Interviewer: The target is molybdopterin synthase catalytic subunit 2 from Actinomycetes: MTLVLRAAVTDQPISLADHEELVSHESAGAIVGFVGTIRNHDGGRQVTRLEYSAHPTAAQVLAEVVAEVAEQSSGVRAVAASHRIGVLQIGEAALVAAVAADHRRAAFATCAQLVDTIKERLPVWKHQFFDDGSDEWVGSA

The starting nanobody, numbered sequentially, is: QVQLVESGGGLVQAGGSLRLSCAASGSTSSIFYRGWYRQAPGKQRELVAAIYRGVLIYYADSVKGRFTLSRDNAKNTVYLQMNSLKPEDTAVYYCNVIARKEYWGQGTQVTVSS

Predicted complex (target, then binder):
Amino acid sequence: MTLVLRAAVTDQPISLADHEELVSHESAGAIVGFVGTIRNHDGGRQVTRLEYSAHPTAAQVLAEVVAEVAEQSSGVRAVAASHRIGVLQIGEAALVAAVAADHRRAAFATCAQLVDTIKERLPVWKHQFFDDGSDEWVGSA
Amino acid sequence: QVQLVESGGGLVQAGGSLRLSCAASGSTSSIFYRGWYRQAPGKQRELVAAIYRGVLIYYADSVKGRFTLSRDNAKNTVYLQMNSLKPEDTAVYYCNVIARKEYWGQGTQVTVSS
């Protein structure tokens, strides 16, 4: 049984190192982590900052996604994920995921599935600000 | 270029019903979020109900089971059916829509008398 050690939507800074430590297991042969950071551009325009908003059910949806991926996993010991909301600066982490598994192939496969499923299903959206003073909303993560 | 018109507000006795409408016009194809908010005098505006990407519906705890959000895509209109109204539901109700930009309606008054 794969342990779900964190599935959090938070307005506080998130850390890949913290999630990797959280999923560490003496019997795990591999830990794979992912960090989604705020890039300095989108669609050829320079992004200066970004604000994430969430549907009020986002925490419940994240918990469901992580639990479903964990249930479908094989050879995985533990998973953890967090998505940040609120104002983020360039380079800050928006999404963090960590997976501890018996072997590297299971860790990579499950981490990729976890990140892809979160990005597909988590009801968060963003407000991007550009260096020309313009701004726009995007209805996905 | 999205304009929002709320309607359907008014005065109603406790236990009664109202149906609010929010009609959107203009460049509506990129809308991914539609919500109803309310603000009573002296209080912060609060989310009442919302629909995300046309499928994920949320209701505030204070209105669950009494309010129902629905839509008519042909008319670009979202409805809030408010049943079993209480004096605590008295507020100005605002329609909110997010596409590339965020838009707010002018608000419609709902008053529930005891």

Designer: Every structure and binding effect here is computed rather than measured.

Interviewer: The binder's Y52, in CDR2, rests against the target's P123 and W125 and hydrogen-bonds to the backbone of V124 and G139. Would Y52I outcompete the starting design, our baseline?

Designer: Plausibly not; they look evenly matched in the predictions. I52 lies against the target's H55 and W125. Tyrosine's hydrogen bonds disappear, but the binder's R53 gains bonds to the target backbone at L122 and V124, which may compensate. The baseline keeps Y52.

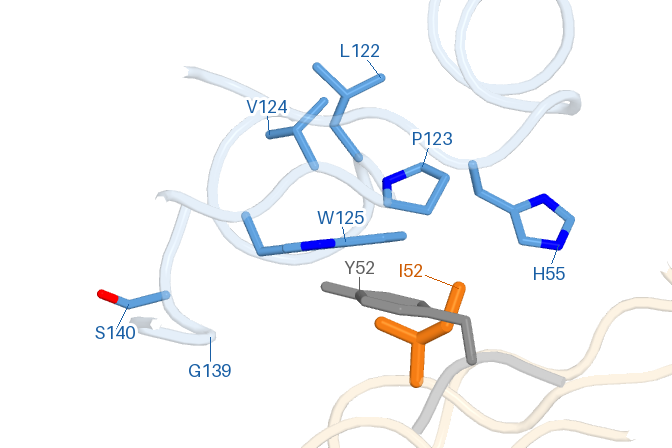
Y52I near the target's H55, P123 and W125, with the old side chain gray, the new one orange and target residues blue. Throughout, dashed lines are the polar contacts of just the one model drawn; the text counts only contacts that most of the models share.

Interviewer: R100, in the binder's CDR3, forms a salt bridge with the target's E136 and pairs backbone to backbone with W137. Predict the consequence of R100H.

Designer: Probably weaker engagement. The modelled backbone bond survives, but the salt bridge goes. Histidine is shorter and mostly neutral, so likely a poor partner for glutamate.

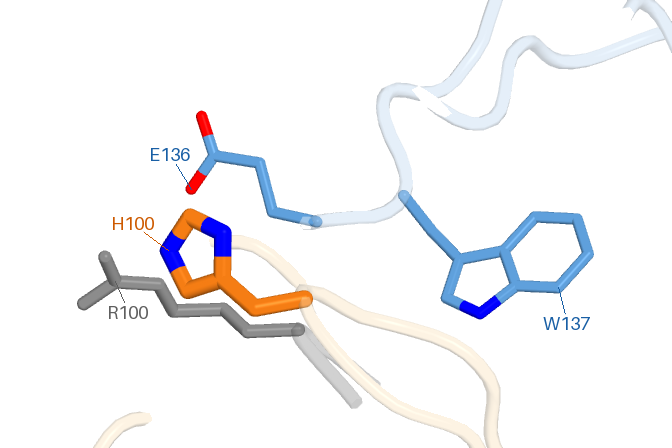
R100H beside the target's E136 and W137.

Interviewer: The binder's R53, in CDR2, hydrogen-bonds to the target's G139 backbone. What would you anticipate from R53D?

Designer: A predicted decline, with no reliable placement on the target. Arginine can donate hydrogen bonds to backbone carbonyls, and aspartate's side chain cannot, which may explain it.

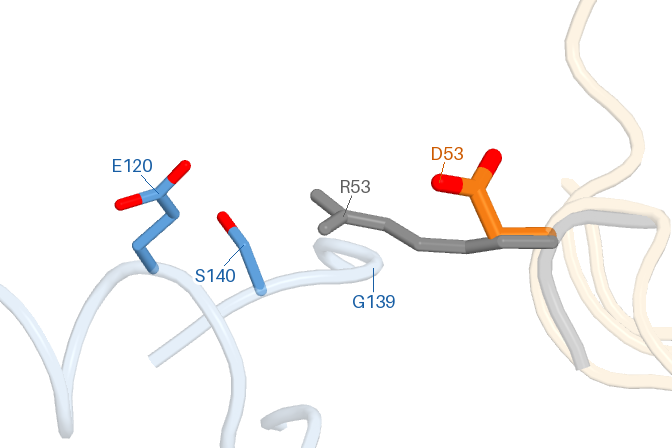
R53D overlaid on the earlier pose, near the target's E120, G139 and S140.

Interviewer: Back to the binder's Y52, against the target's P123 and W125. In which direction does Y52T push binding?

Designer: Downward, by prediction, and the binding mode becomes uncertain. Since isoleucine holds level, I suspect this site needs nonpolar bulk that the smaller, polar threonine lacks.

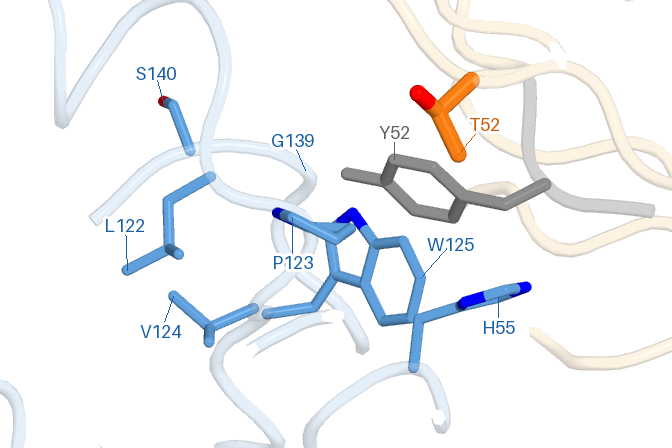
Y52T near the target's H55, P123 and W125.

Interviewer: The binder's A99, in CDR3, only grazes the target's W137. In what direction, if any, would A99V move binding?

Designer: Steeply downward in the model, with no dependable docking. So slight a contact doesn't explain that. Perhaps a branched side chain disturbs the shape of CDR3.

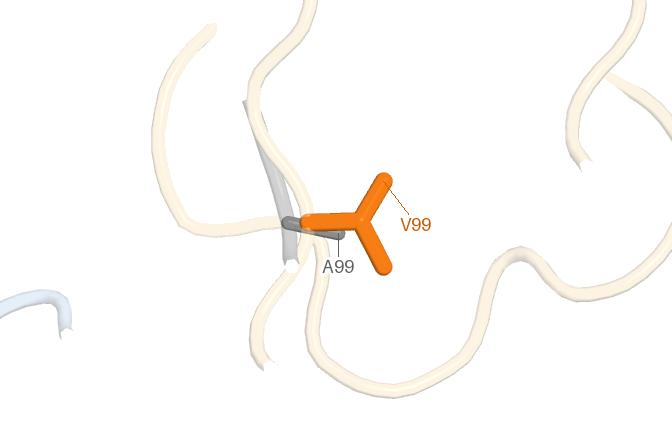
A99V overlaid on the earlier pose, with no target residue close enough to draw.

Interviewer: Would R100Q, replacing the binder's salt-bridge partner for the target's E136, outcompete the baseline?

Designer: No, it is predicted to lose, and its position on the target is unclear. Glutamine is long and polar but uncharged. Together with histidine, it suggests that the positive charge matters.

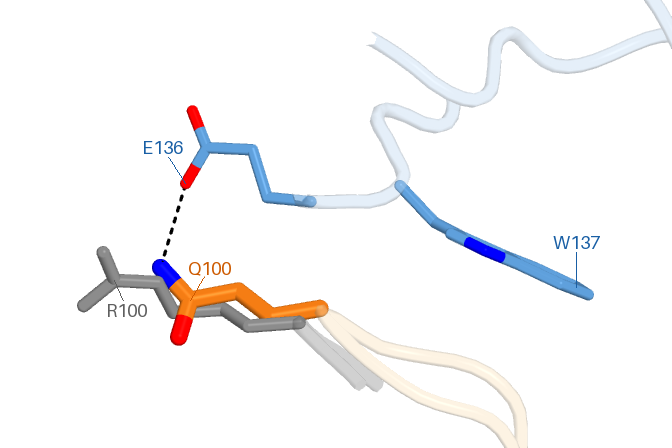
R100Q beside the target's E136 and W137.

Interviewer: Y58, in the binder's CDR2, leans on the target's H55 and P56. What does Y58R do to engagement?

Designer: It probably weakens it. The modelled arginine instead touches the target's T57 and hydrogen-bonds to Q60. A long, charged side chain may fit poorly beside H55 and P56, and the new bond seems not to make up for that.

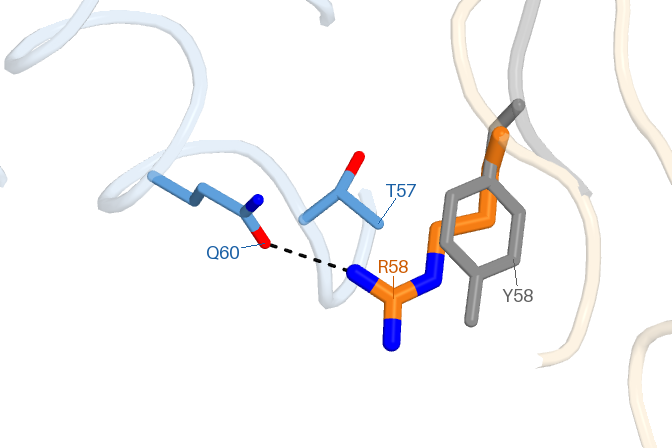
Y58R near the target's T57 and Q60, with the old binder overlaid on the new pose.

Interviewer: And if you tried Y58E at that same spot by the target's H55 and P56?

Designer: I'd expect a decline, and no convincing complex emerges. With both signs of charge faring worse, the cost may lie in shedding water from a charged group here.

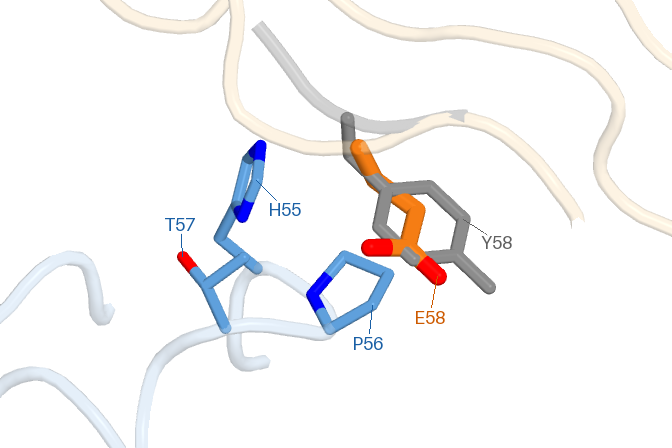
Y58E overlaid on the earlier pose, near the target's H55, P56 and T57.

Interviewer: The binder's F32, in CDR1, nestles against the target's W125, W137, V138 and G139. Which way does F32Y push binding?

Designer: Sharply downward, the predictions say, leaving the pose in doubt. Tyrosine adds only a hydroxyl, so this largely nonpolar site may have neither room nor a partner for it.

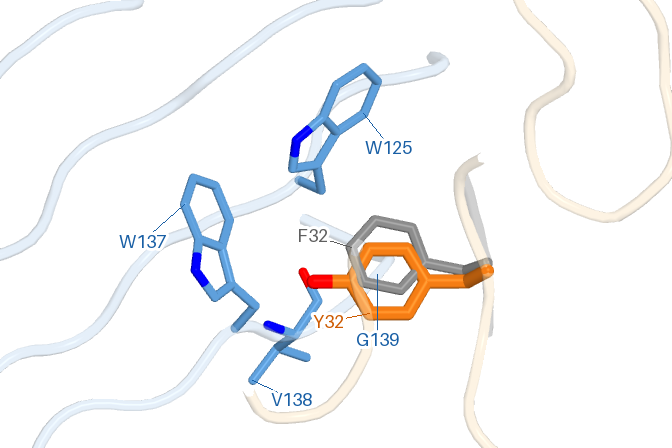
F32Y overlaid on the earlier pose, among the target's W125, W137, V138 and G139.

Interviewer: Would A99G, removing the binder's methyl group at the fringe of the target's W137, move binding at all?

Designer: Downward in the model, though less than valine, and the docking is unreliable. Glycine may leave CDR3 too flexible to present its neighbours to the target.

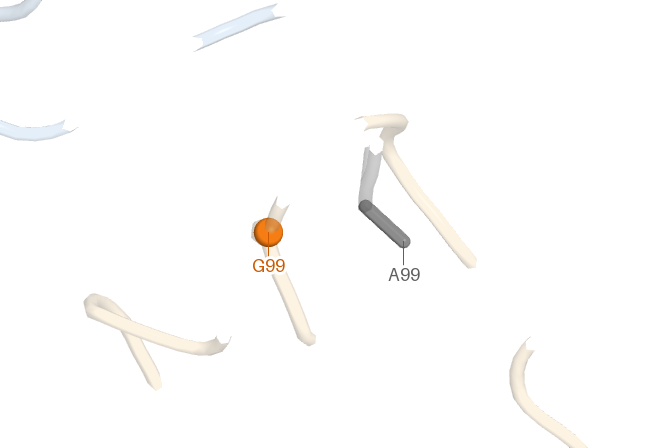
A99G, with no target residue close enough to draw.

Interviewer: Would F32V beat the baseline, with its ring against the target's W125 and W137?

Designer: No, it is predicted to lose heavily, without a settled pose. Valine is nonpolar but probably too short to span both tryptophans.

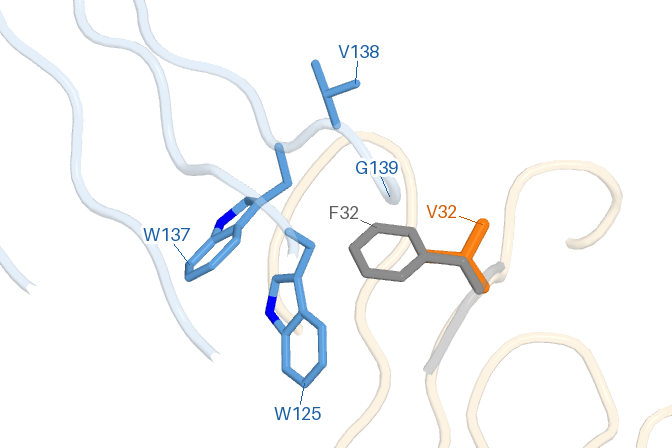
F32V overlaid on the earlier pose, among the target's W125, W137, V138 and G139.

Interviewer: Predict the consequence of A99L, where the binder's alanine just brushes the target's W137.

Designer: Probably much weaker engagement, and the model cannot place the variant with confidence. Both larger residues cost a lot and glycine costs less, which suggests a tight space where one methyl supports the loop.

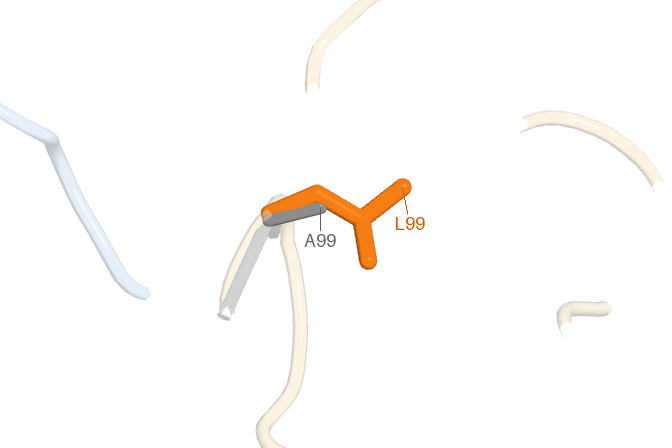
A99L overlaid on the earlier pose, with no target residue close enough to draw.

Interviewer: L56, in the binder's CDR2, sits against the target's H55 and P123. What would you anticipate from L56N?

Designer: A predicted improvement, so this variant becomes the baseline. N56 keeps both contacts, and its backbone now hydrogen-bonds to H55. So does the backbone of the binder's A50, while Y52 also comes to rest on H55. As the new bonds come from the main chain, asparagine may help by letting CDR2 settle around that histidine.

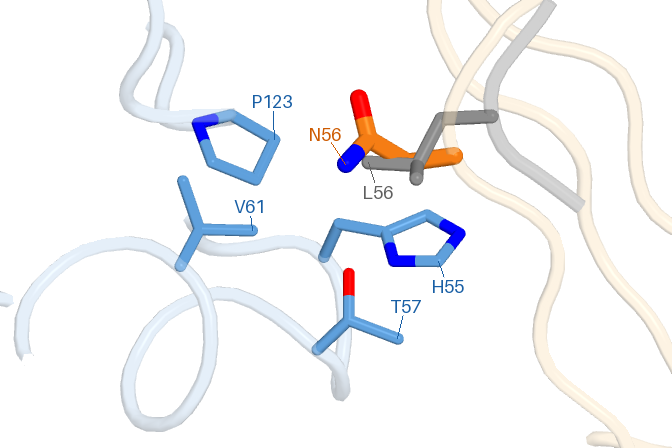
L56N near the target's H55, T57, V61 and P123.

Interviewer: On that baseline, which way does R53Q push binding, given the arginine's bond to the target's G139 backbone?

Designer: Far downward, as computed, with no trustworthy pose. Glutamine can donate hydrogen bonds, so that ability alone seems insufficient. Both it and aspartate lack arginine's reach and positive charge.

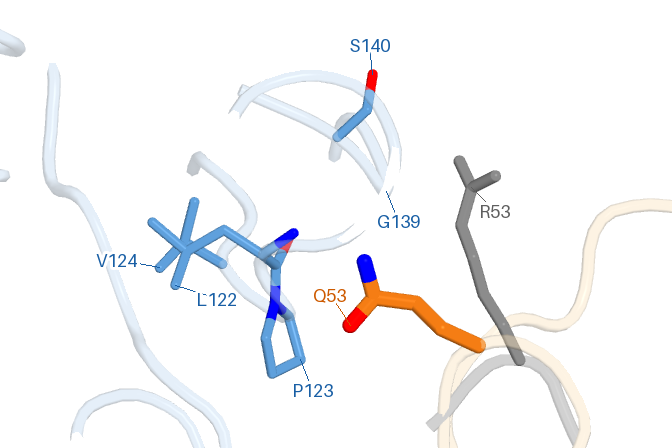
R53Q overlaid on the earlier pose, near the target's L122, V124 and G139.

Interviewer: Where, if anywhere, would F32I move binding, replacing the binder's ring by the target's W125 and W137?

Designer: A long way down in the prediction, and the binding mode is unresolved. Isoleucine is bigger than valine, but its branched shape probably can't reproduce a flat ring's packing.

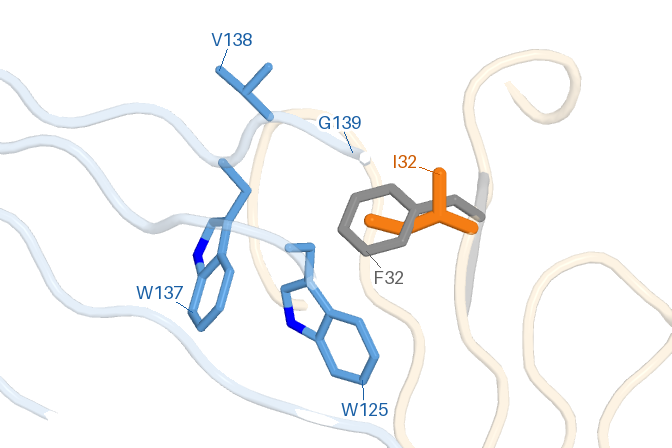
F32I among the target's W125, W137, V138 and G139.

Interviewer: In the current baseline, the binder's Y58 touches only the target's P56. Would Y58G outcompete it?

Designer: Yes, plausibly it would, and the predicted gain makes it the new baseline. G58 hydrogen-bonds to the target's H55 through its backbone. Removing the side chain may let the main chain approach, which neither arginine nor glutamate would allow. Those were tried with L56, though, so glycine's benefit could depend on N56.

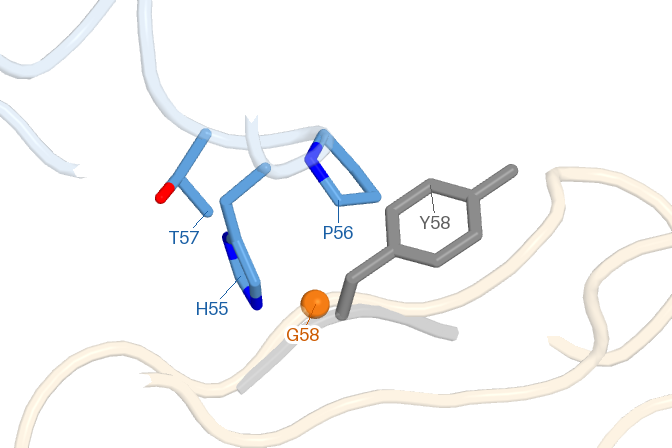
Y58G near the target's H55, P56 and T57.

Interviewer: What is the consequence of F32L, where the binder meets the target's W125, W137, V138 and G139?

Designer: Probably far weaker engagement, with no credible docking. Leucine comes close to phenylalanine in size and greasiness, yet fares poorly like the other three. The site seems to need an aromatic ring with no polar tip.

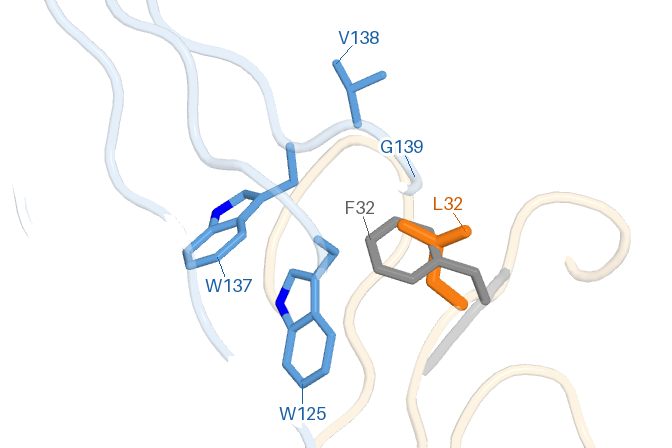
F32L among the target's W125, W137, V138 and G139.

Interviewer: The binder's E102, in CDR3, lies along the target's W137. What would you anticipate from E102K?

Designer: An improvement in predicted binding, and the swap is kept. K102 lies along the same tryptophan, so the contacts don't explain the gain. Positive charge may suit the aromatic ring and the target's acidic D135 and E136, though lysine forms no new salt bridge.

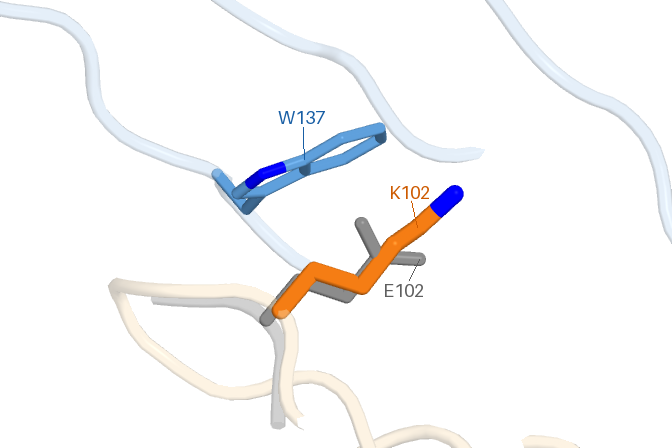
E102K beside the target's W137.

Interviewer: Which design comes out best overall?

Designer: The one carrying L56N, Y58G and E102K. It has a confidently modelled interface and is predicted to bind far better than the start: QVQLVESGGGLVQAGGSLRLSCAASGSTSSIFYRGWYRQAPGKQRELVAAIYRGVNIGYADSVKGRFTLSRDNAKNTVYLQMNSLKPEDTAVYYCNVIARKKYWGQGTQVTVSS

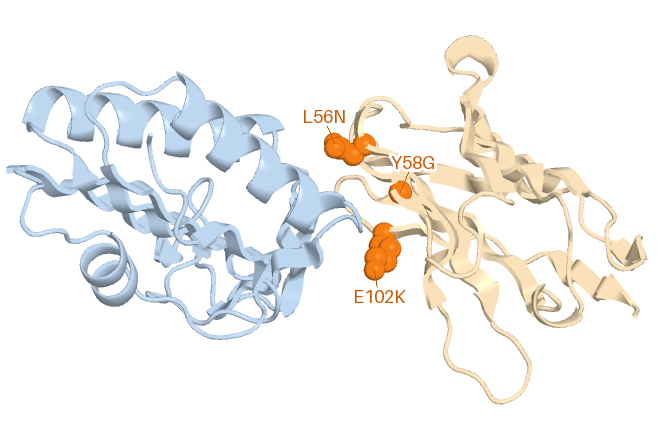
The final complex, with the target pale blue, the binder pale orange and the changed side chains as orange spheres.

Interviewer: So what does this target want from a binder?

Designer: The predictions favor covering its two tryptophans. The binder's F32 spans both, with Y33 and Y52 on W125 and I98 and K102 on W137. Position 32 wants phenylalanine, while 52 takes tyrosine or isoleucine but suffers with threonine.

They also favor positive side chains on the binder: R53 reaching the target's G139 backbone, R100 pairing with E136 despite the target's nearby R45, and lysine at 102. The binder's K101 pairs with D135, though no variant tests it. Around the target's H55, they favor close backbone contact, with asparagine at binder position 56 and glycine at 58.

The things to avoid, by these predictions, are aliphatic residues or tyrosine at 32, losing the arginine at 53 or 100, charged side chains at 58, and either enlarging or removing alanine's methyl at 99.